# Editing a minibinder against molybdopterin synthase catalytic subunit 1

The target is bacterial molybdopterin synthase catalytic subunit 1.

Target sequence: MEPLVDVRETPLSLDEVYDAVTDPTAGGIVLFVGTVRDHDGGKGVTALGYESHPTAVARLRAVVDEVAREPGVVRLAAVHRTGELRIGDRAVVVAVSAAHRAEAFAACRLLIDRLKDEVPIWKHQEFVDGEAVWV

Starting binder sequence: DDNYREGTATVRLFNENGEKIAKYEVNIRWSKYRGTLVTIRDKRLKGVEKIVLVVRTDGSIAAKVIKKKGEKRPFYVKVFRNDEDDF

The predicted pose of the binder on its target:
């Protein structure tokens, strides 16, 4: 079955991601949920924007397909939210199912690390002329 | 003097096709009174003059790609403090 991979502007569902990785042969499921914290947009900011390159979903799918080849992995899912998020909103949900819990943890860690490293999704950044601001 | 906080930040550069073309890890410092400006110059990059990273007094971080004159291709930069765990 094709993995659940998506980049979307709507709220992320934990049940959707969990259901996408259940399998009769998998006894362990690991989910990672990344949420917006009260300081991710800066002090006193209640919202955080996530932006993506148009190729982000294809890049995420490529990462998921590669991690799917890790030892013991049964199913994977990865969804990332874009647009304006508020404190506490889920920005990313990933999951891995495996027959063995050590393999589920290892692959889930690899999946989120590679997502962060390779997928062109980032927090919206406002850059003020740093030379004037810092002095 | 006030205590500075120290850490590292990761900077990722993407080309117009969304491909990662560079990764940098840099030292950063900041305090409630003073942020930090870091400049990255990489001669191996075509079309990029420098990447400028700011760490503000509240610990927020941002980066910008400064292109060489005449460069029309867009570049995208992703930056985060390595002590942040929002993934």
């Amino acid at each position: 079955m094709e993995p659940l991979v998506d980049v979307r502007e709507t709220p992320l569902s934990l049940d959707e991601v969990y259901d996408a990785v259940t399998d009769p042969t998998a006894g362990g499921i690991v989910l990672f949920v990344g949420t917006v914290r009260d300081h991710d947009g800066g002090k006193g900011v209640t919202a955080l924007g996530y932006e993506s390159h148009p190729t982000a979903v294809a890049r995420l799918r490529a990462v998921v397909d590669e991690v799917a080849r890790e030892p013991g992995v049964v199913r994977l899912a990865a969804v990332h939210r874009t647009g304006e998020l508020r404190i506490g909103d889920r920005a990313v949900v990933v999951a891995v199912s495996a027959a063995h819990r050590a393999e589920a943890f290892a692959a889930c860690r690899l999946l989120i690390d590679r997502l962060k490293d390779e997928v062109p999704i980032w927090k919206h950044q406002e850059f003020v002329d740093g030379e004037a601001v810092w002095v | 003097d006030d205590n500075y906080r120290e850490g590292t930040a990761t900077v990722r550069l993407f080309n117009e096709n969304g491909e990662k073309i560079a990764k940098y890890e840099v030292n950063i410092r900041w305090s409630k009174y003073r942020g930090t400006l870091v400049t990255i110059r990489d001669k191996r990059l075509k079309g990029v003059e420098k990447i400028v990273l700011v760490v503000r007094t509240d610990g927020s971080i941002a980066a910008k790609v400064i292109k060489k004159k005449g460069e029309k291709r867009p570049f995208y930069v992703k930056v985060f403090r390595n002590d942040e765990d929002d993934f």

All structures and binding outcomes described here are computed predictions, not measurements.

## Round 1

The binder's Val54 changes to Arg, Ala62 to Lys and Lys78 to Phe. Val54 rests against target Phe127 and Trp134, and Ala62 grazes target Gln125 through Phe127. Lys78 hydrogen-bonds to the target backbone at Lys116, Val119 and Ile121.

Against the starting design, the variant is predicted to bind worse and is set aside. The binder shifts, and neither Arg54 nor Lys62 holds a contact. Phe78 meets target Pro120, Trp122 and Phe127, but its ring cannot donate the lysine's hydrogen bonds, which probably contributes to the loss.

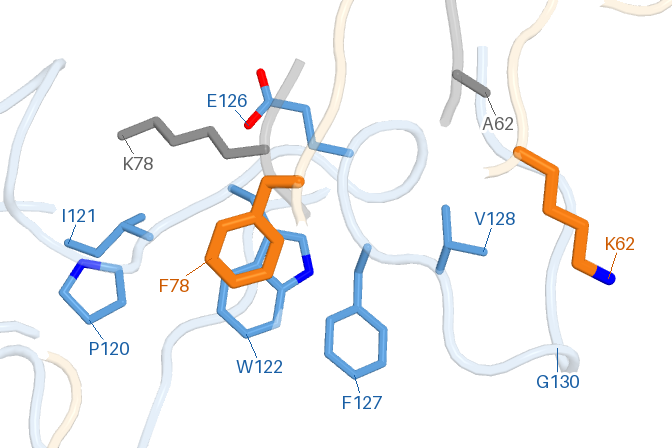
Lys78 to Phe and Ala62 to Lys, with old side chains gray, new ones orange, and target residues including Pro120, Trp122 and Phe127 blue. In every panel, a dashed line is a polar contact in that particular model; the text goes by what most predictions agree on, which may be fewer bonds.

## Round 2

Glu19 changes to Phe, Val54 to Glu and Arg56 to Lys. Glu19 forms a salt bridge with target Arg59, and Val54 contacts target Phe127 and Trp134. Arg56 lies against target Trp134 and hydrogen-bonds to the target's Glu126 backbone.

The predicted affinity conferred by these edits exceeds that of the starting design, and all are carried forward. Phe19 leans on target Arg59, and Lys56 keeps the backbone bond. Glu54 stays against target Phe127 and adds a hydrogen bond to the target's Val128 backbone. This bond and the aromatic–arginine pairing may outweigh hydrogen bonds lost elsewhere.

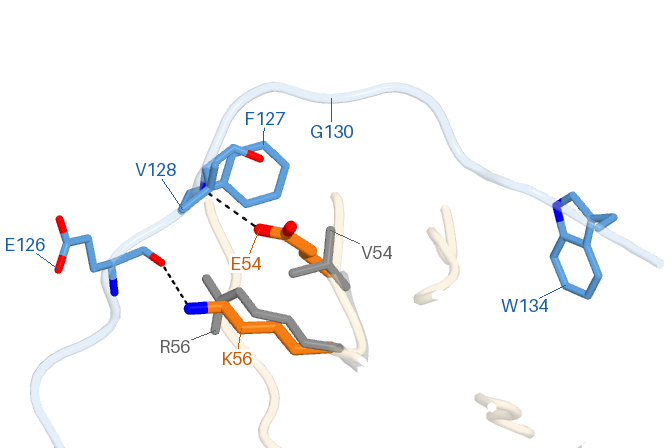
Val54 to Glu and Arg56 to Lys, beside target Glu126, Phe127, Val128 and Trp134.

## Round 3

Glu71 changes to Asp, Arg81 to Leu and Asp83 to Gly. None of the original residues consistently touches the target.

The binder bearing these edits is predicted to engage the target less tightly than the best design so far. Gly83 only brushes target Arg37, so the cost is probably indirect. The binder's Asp85 and Asp86 gain polar contacts, but Lys78 and Phe80 no longer nestle against target Lys116.

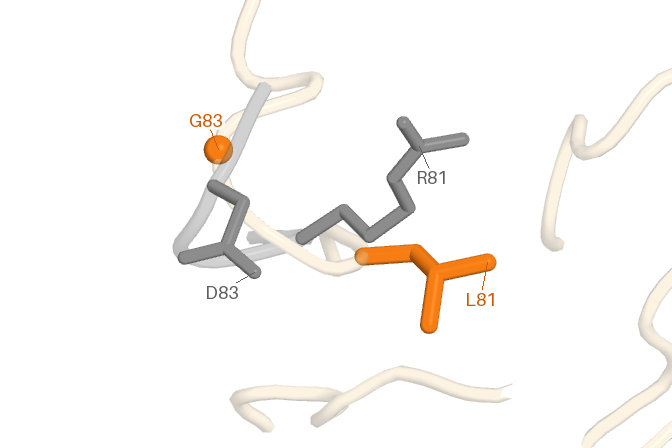
Asp83 to Gly and Arg81 to Leu, with no target residue close enough to draw.

## Round 4

Glu71 changes to Asp, Asn82 to Asp and Asp83 to Gly, again at positions without lasting target contacts.

In comparison to the best design so far, this binder shows a loss of predicted affinity. The new residues stay off the target, while Phe80 loses target Lys116 and Glu84 loses its salt bridge to target Arg37. The binder's tail appears to rearrange, and new contacts from Asp85 and Asp86 seem not to compensate.

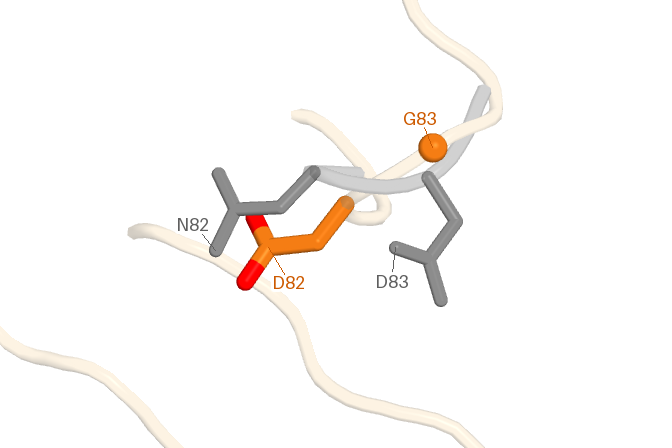
Asp83 to Gly and Asn82 to Asp, with no target residue within drawing range.

## Round 5

Arg12 changes to Glu, Arg34 to Met and Tyr76 to Asn. Arg12 forms a salt bridge with target Asp117, Arg34 touches target Val133, and Tyr76 lies against target His53 and Trp122.

The prediction: a far worse binder. It cannot be placed reliably on the target, so its new contacts are unknown. Plausibly, Glu12 repels target Asp117 and the small Asn76 cannot replace an aromatic surface.

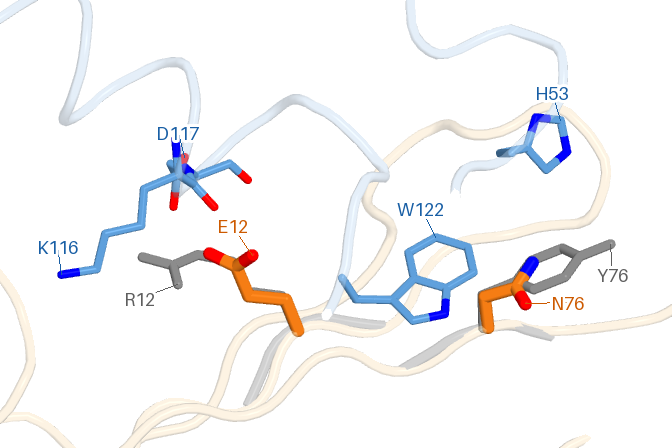
Tyr76 to Asn and Arg12 to Glu, laid onto the earlier design's pose near target His53, Asp117 and Trp122.

## Round 6

Asp58 changes to Trp, Lys64 to Met and Asp86 to Phe. Asp58 hydrogen-bonds to the target's Lys43 backbone, and Asp86 grazes target Lys116. Lys64 contacts target Phe127 and pairs with target Asp129.

Set against the best design so far, predicted binding is far worse, and the bound arrangement is uncertain. Methionine cannot keep the salt bridge, and bulky aromatics may suit the aspartates' loop sites poorly.

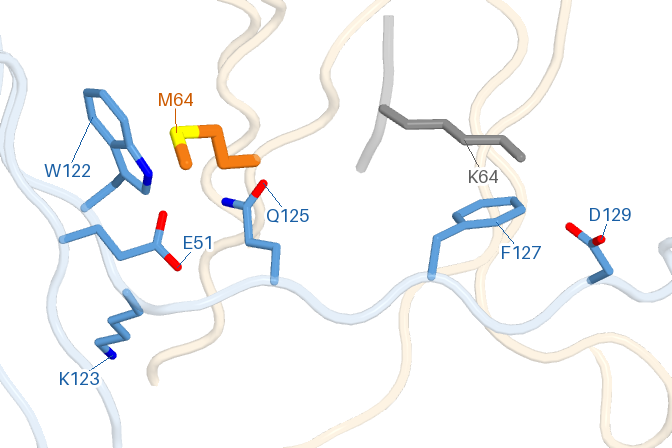
Lys64 to Met, laid onto the earlier design's pose near target Gln125, Phe127 and Asp129.

## Round 7

Phe19 changes to Tyr, Asp58 to Ser and Val79 to Thr. Phe19 rests on target Arg59, Asp58 bonds to the target's Lys43 backbone, and Val79 has no regular target partner.

The computed affinity conferred by these edits trails far behind that of the best design so far. No dependable complex emerges to explain the drop. Serine may be too short for the backbone bond, or the polar Thr79 may unsettle its strand.

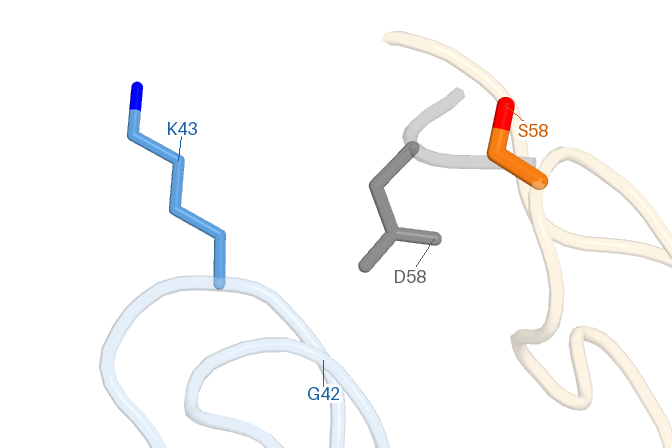
Asp58 to Ser, laid onto the earlier design's pose beside target Gly42 and Lys43.

## Round 8

Tyr76 changes to Ile, Lys78 to Arg and Phe87 to Leu. Tyr76 contacts target His53 and Trp122, and Lys78 bonds to the target backbone at Leu115, Lys116, Val119 and Ile121. Phe87 sits among target Gly34, Thr35, Tyr50, Ala91 and Val92.

This binder is expected to engage the target far less tightly than the best design so far. Its placement is unresolved. The aliphatic replacements probably cover less surface than the rings, and arginine's broad tip may fit the lysine's site poorly.

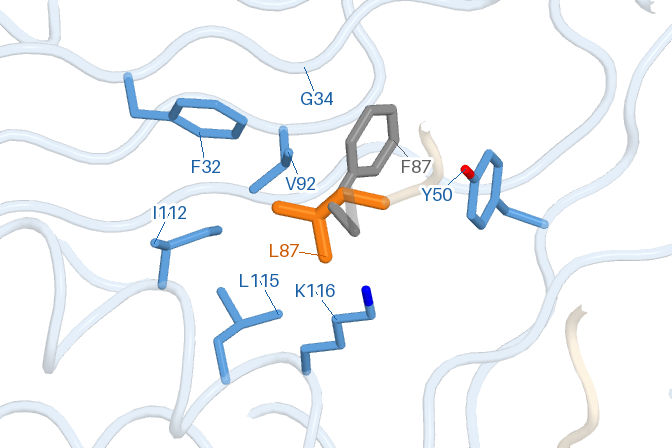
Phe87 to Leu, among target Phe32, Gly34, Tyr50 and Val92.

## Round 9

Phe14 changes to Ile, Lys56 to Val and Glu84 to Val. Phe14 covers target Glu118, Val119 and Pro120, and Lys56 bonds to the target's Glu126 backbone. Glu84 pairs with target Arg37 and hydrogen-bonds to target His39, though it lies near the like-charged target Asp40.

Compared with the best design so far, the variant shows a large loss of predicted affinity. Its contacts cannot be assigned with confidence. Valine side chains form neither hydrogen bonds nor salt bridges, which, along with the missing ring at 14, is a likely cause.

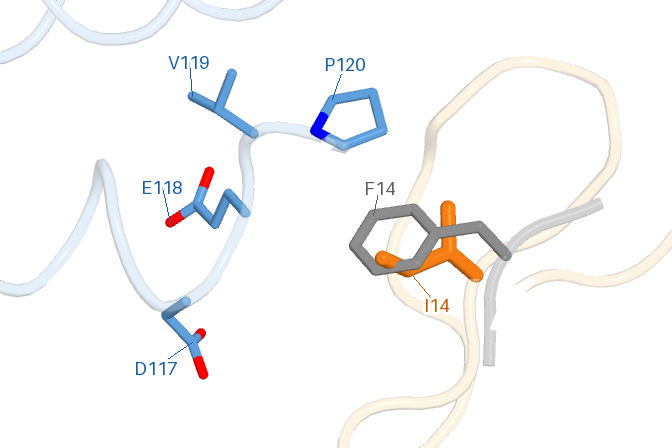
Phe14 to Ile, beside target Glu118, Val119 and Pro120.

## Round 10

Arg41 changes to Lys, Phe80 to Asn and Asp83 to Gly. Of these, only Phe80 holds a contact, against target Lys116.

The modelled result: a better binder, which becomes the best design so far with all three edits. Asn80 still lies against target Lys116, while Lys41 and Gly83 stay clear of the interface. An amide may suit this charged neighbour, but the contacts do not explain the gain.

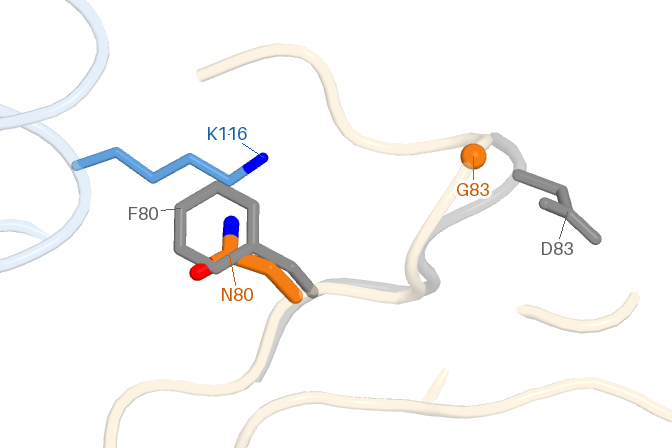
Phe80 to Asn and Asp83 to Gly, with target Lys116.

## Round 11

Lys56 changes to Tyr, Ala63 to Phe and Lys78 to Arg. Lys56 bonds to the target's Glu126 backbone, and Ala63 skims target Phe127. Lys78 makes its backbone bonds while pressing against target Lys116, Ile121 and Trp122.

Relative to the best design so far, binding is predicted to be far worse. The binder moves, Phe63 reaches target Trp134, and Tyr56 finds no stable partner. Arg78 keeps most of the backbone bonds but loses the one to target Leu115, along with packing against target Lys116 and Ile121. The larger side chains may prevent the original fit.

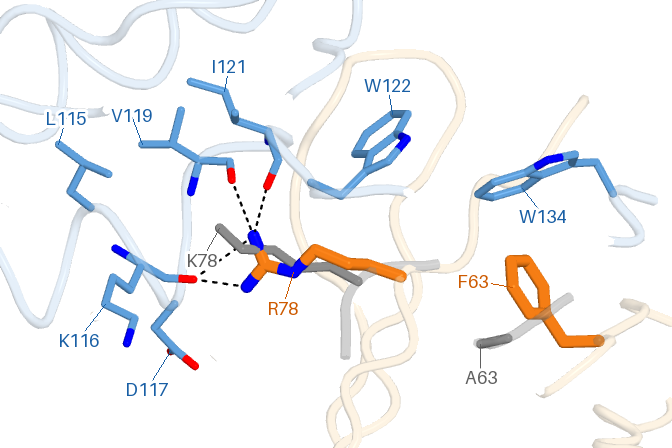
Lys78 to Arg and Ala63 to Phe, near target Leu115, Lys116, Ile121, Trp122 and Trp134.

## Round 12

Asn17 changes to Asp, Glu84 to Gln and Phe87 to His. The Asn17 backbone bonds to target Thr55, and Glu84 engages target Arg37 and His39. Phe87 sits among target Phe32, Gly34, Tyr50, Ala91 and Val92.

The resulting predicted affinity trails that of the best design so far. Asp17 and Gln84 make only glancing contacts, His87 holds none, and Asn80 leaves target Lys116. Histidine is probably too polar for the largely hydrophobic patch, and glutamine lacks the charge for a salt bridge.

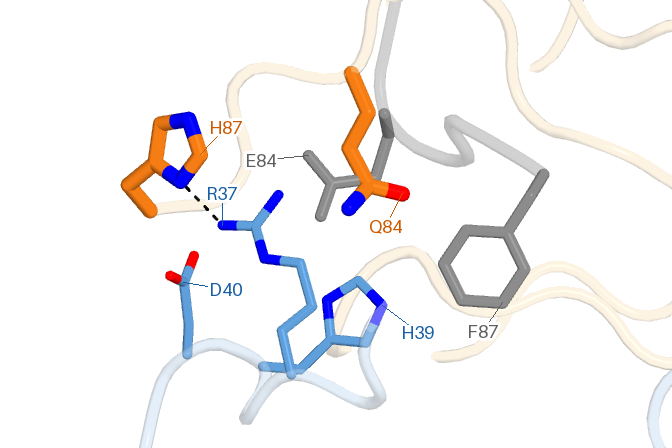
Phe87 to His and Glu84 to Gln, with the old binder laid onto the new pose near target Arg37, His39 and Asp40.

## Round 13

Glu16 changes to Asp, Lys20 to Glu and Glu54 to Ala. The Glu16 backbone bonds to target His53, and Lys20 pairs with target Asp117. Glu54 lies along target Phe127 and Val128, bonding to the latter's backbone.

The edited binder is predicted to hold the target far less tightly than the best design so far. No trustworthy binding geometry results. Glu20 may repel target Asp117, and alanine offers neither the reach nor the hydrogen bond of Glu54.

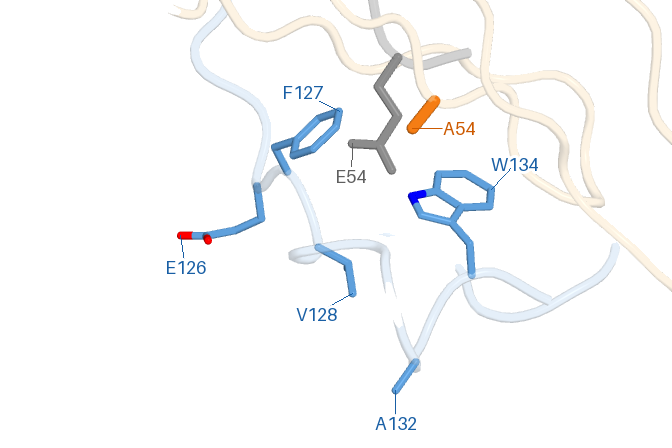
Glu54 to Ala, near target Phe127, Val128 and Trp134.

## Round 14

Gly18 changes to Thr, Gly35 to Trp and Leu37 to Val. The Gly18 backbone bonds to target His53, Gly35 has no persistent contact, and Leu37 rests on target Val133 and Trp134.

In comparison to the best design so far, this binder shows a steep fall in computed affinity. Thr18 touches target His53 and Pro120 and bonds to target Thr55, but Trp35 and Val37 hold no contacts. The binder shifts, and Phe14 loses target Val119 and Pro120. A side chain at 18 may displace the loop, while Val37 may be too short.

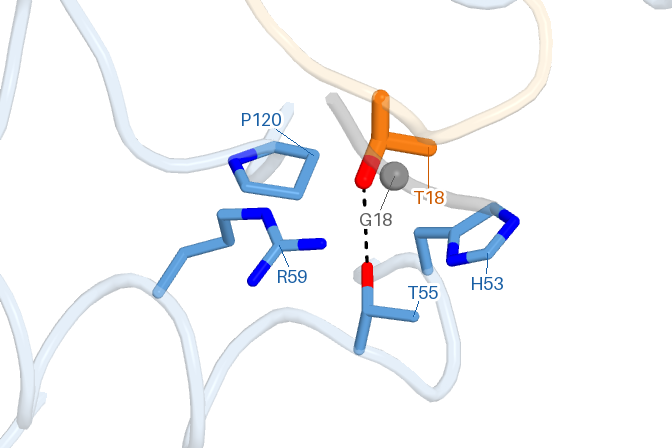
Gly18 to Thr, beside target His53, Thr55, Arg59 and Pro120.

## Round 15

Asn80 changes to Gln, Asp85 to Tyr and Phe87 to Ile. Asn80 contacts target Lys116, and Phe87 covers the patch around target Tyr50. Asp85, near target Asp40, pairs with target Lys123 and bonds through its backbone to target Lys116.

The predicted outcome: a worse binder than the best design so far. Gln80 only grazes target Lys123, and the Tyr85 backbone bonds to target Arg37. Ile87 gains a backbone bond to target Lys116 but retains only Tyr50 of the target patch. Reduced packing and the lost salt bridge probably both contribute.

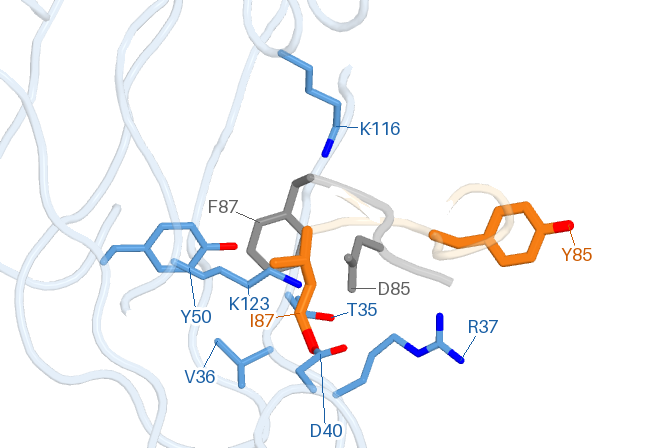
Phe87 to Ile and Asp85 to Tyr, with the old binder laid onto the new pose near target Arg37, Tyr50, Lys116 and Lys123.

## Round 16

Lys23 changes to Leu, Arg34 to Ile and Tyr76 to Glu. Lys23 pairs with target Asp117, Arg34 has no firm contact in this design, and Tyr76 lies against target His53 and Trp122.

Against the best design so far, predicted binding is far worse. Leu23 scarcely reaches target Asp117, Ile34 stays unengaged, and Glu76 keeps only target Trp122. Lys78 and Asn80 also lose their packing with target Lys116. Removing both a salt bridge and an aromatic contact likely loosens this region.

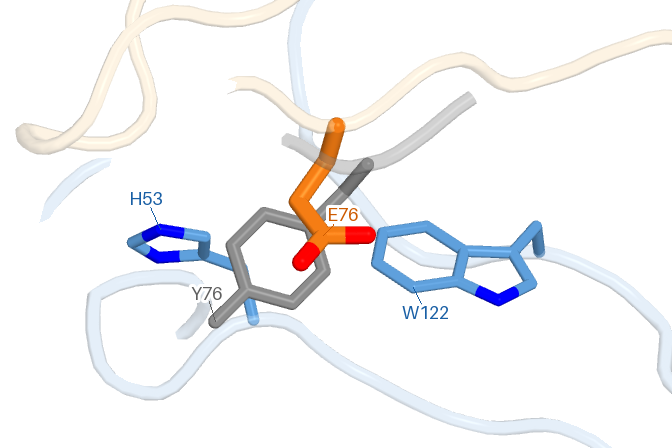
Tyr76 to Glu, beside target His53 and Trp122.

## Final design and target preferences

The best design overall comes from round 10 and is predicted to bind far better than the start, with a confidently modelled interface. It carries Glu19 to Phe, Arg41 to Lys, Val54 to Glu, Arg56 to Lys, Phe80 to Asn and Asp83 to Gly.

Final sequence: DDNYREGTATVRLFNENGFKIAKYEVNIRWSKYRGTLVTIKDKRLKGVEKIVLEVKTDGSIAAKVIKKKGEKRPFYVKVNRNGEDDF

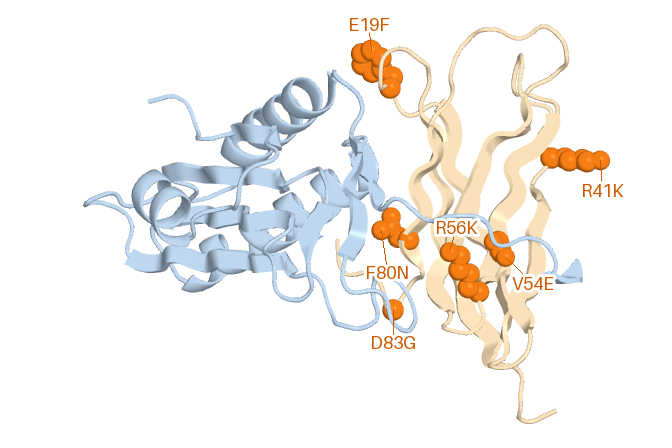
The final complex, with the target pale blue, the binder pale orange and side chains that differ from the start as orange spheres.

Because the edits come in groups, each position's role is an inference. The predictions favor aromatic binder residues at 14 for target Val119 and Pro120, at 76 for target His53 and Trp122, and at 87 for the patch around target Tyr50. Phe19 suits target Arg59, and Leu37 reaches target Trp134.

Among polar contacts, they favor Lys78 against the target backbone between Leu115 and Ile121, and positive charges at 12, 20 and 23 around target Asp117. Glu54 and Lys56 supply hydrogen bonds to the target's Val128 and Glu126 backbone. Near the binder's end, Asn80 rests against target Lys116, and acids at 84 and 85 complement target Arg37 and Lys123.

The predictions disfavor acids facing target Asp117, aliphatic or more polar replacements for the rings at 14, 76 and 87, added bulk at 18, 63 or 78, and tail changes that pull position 80 away from target Lys116.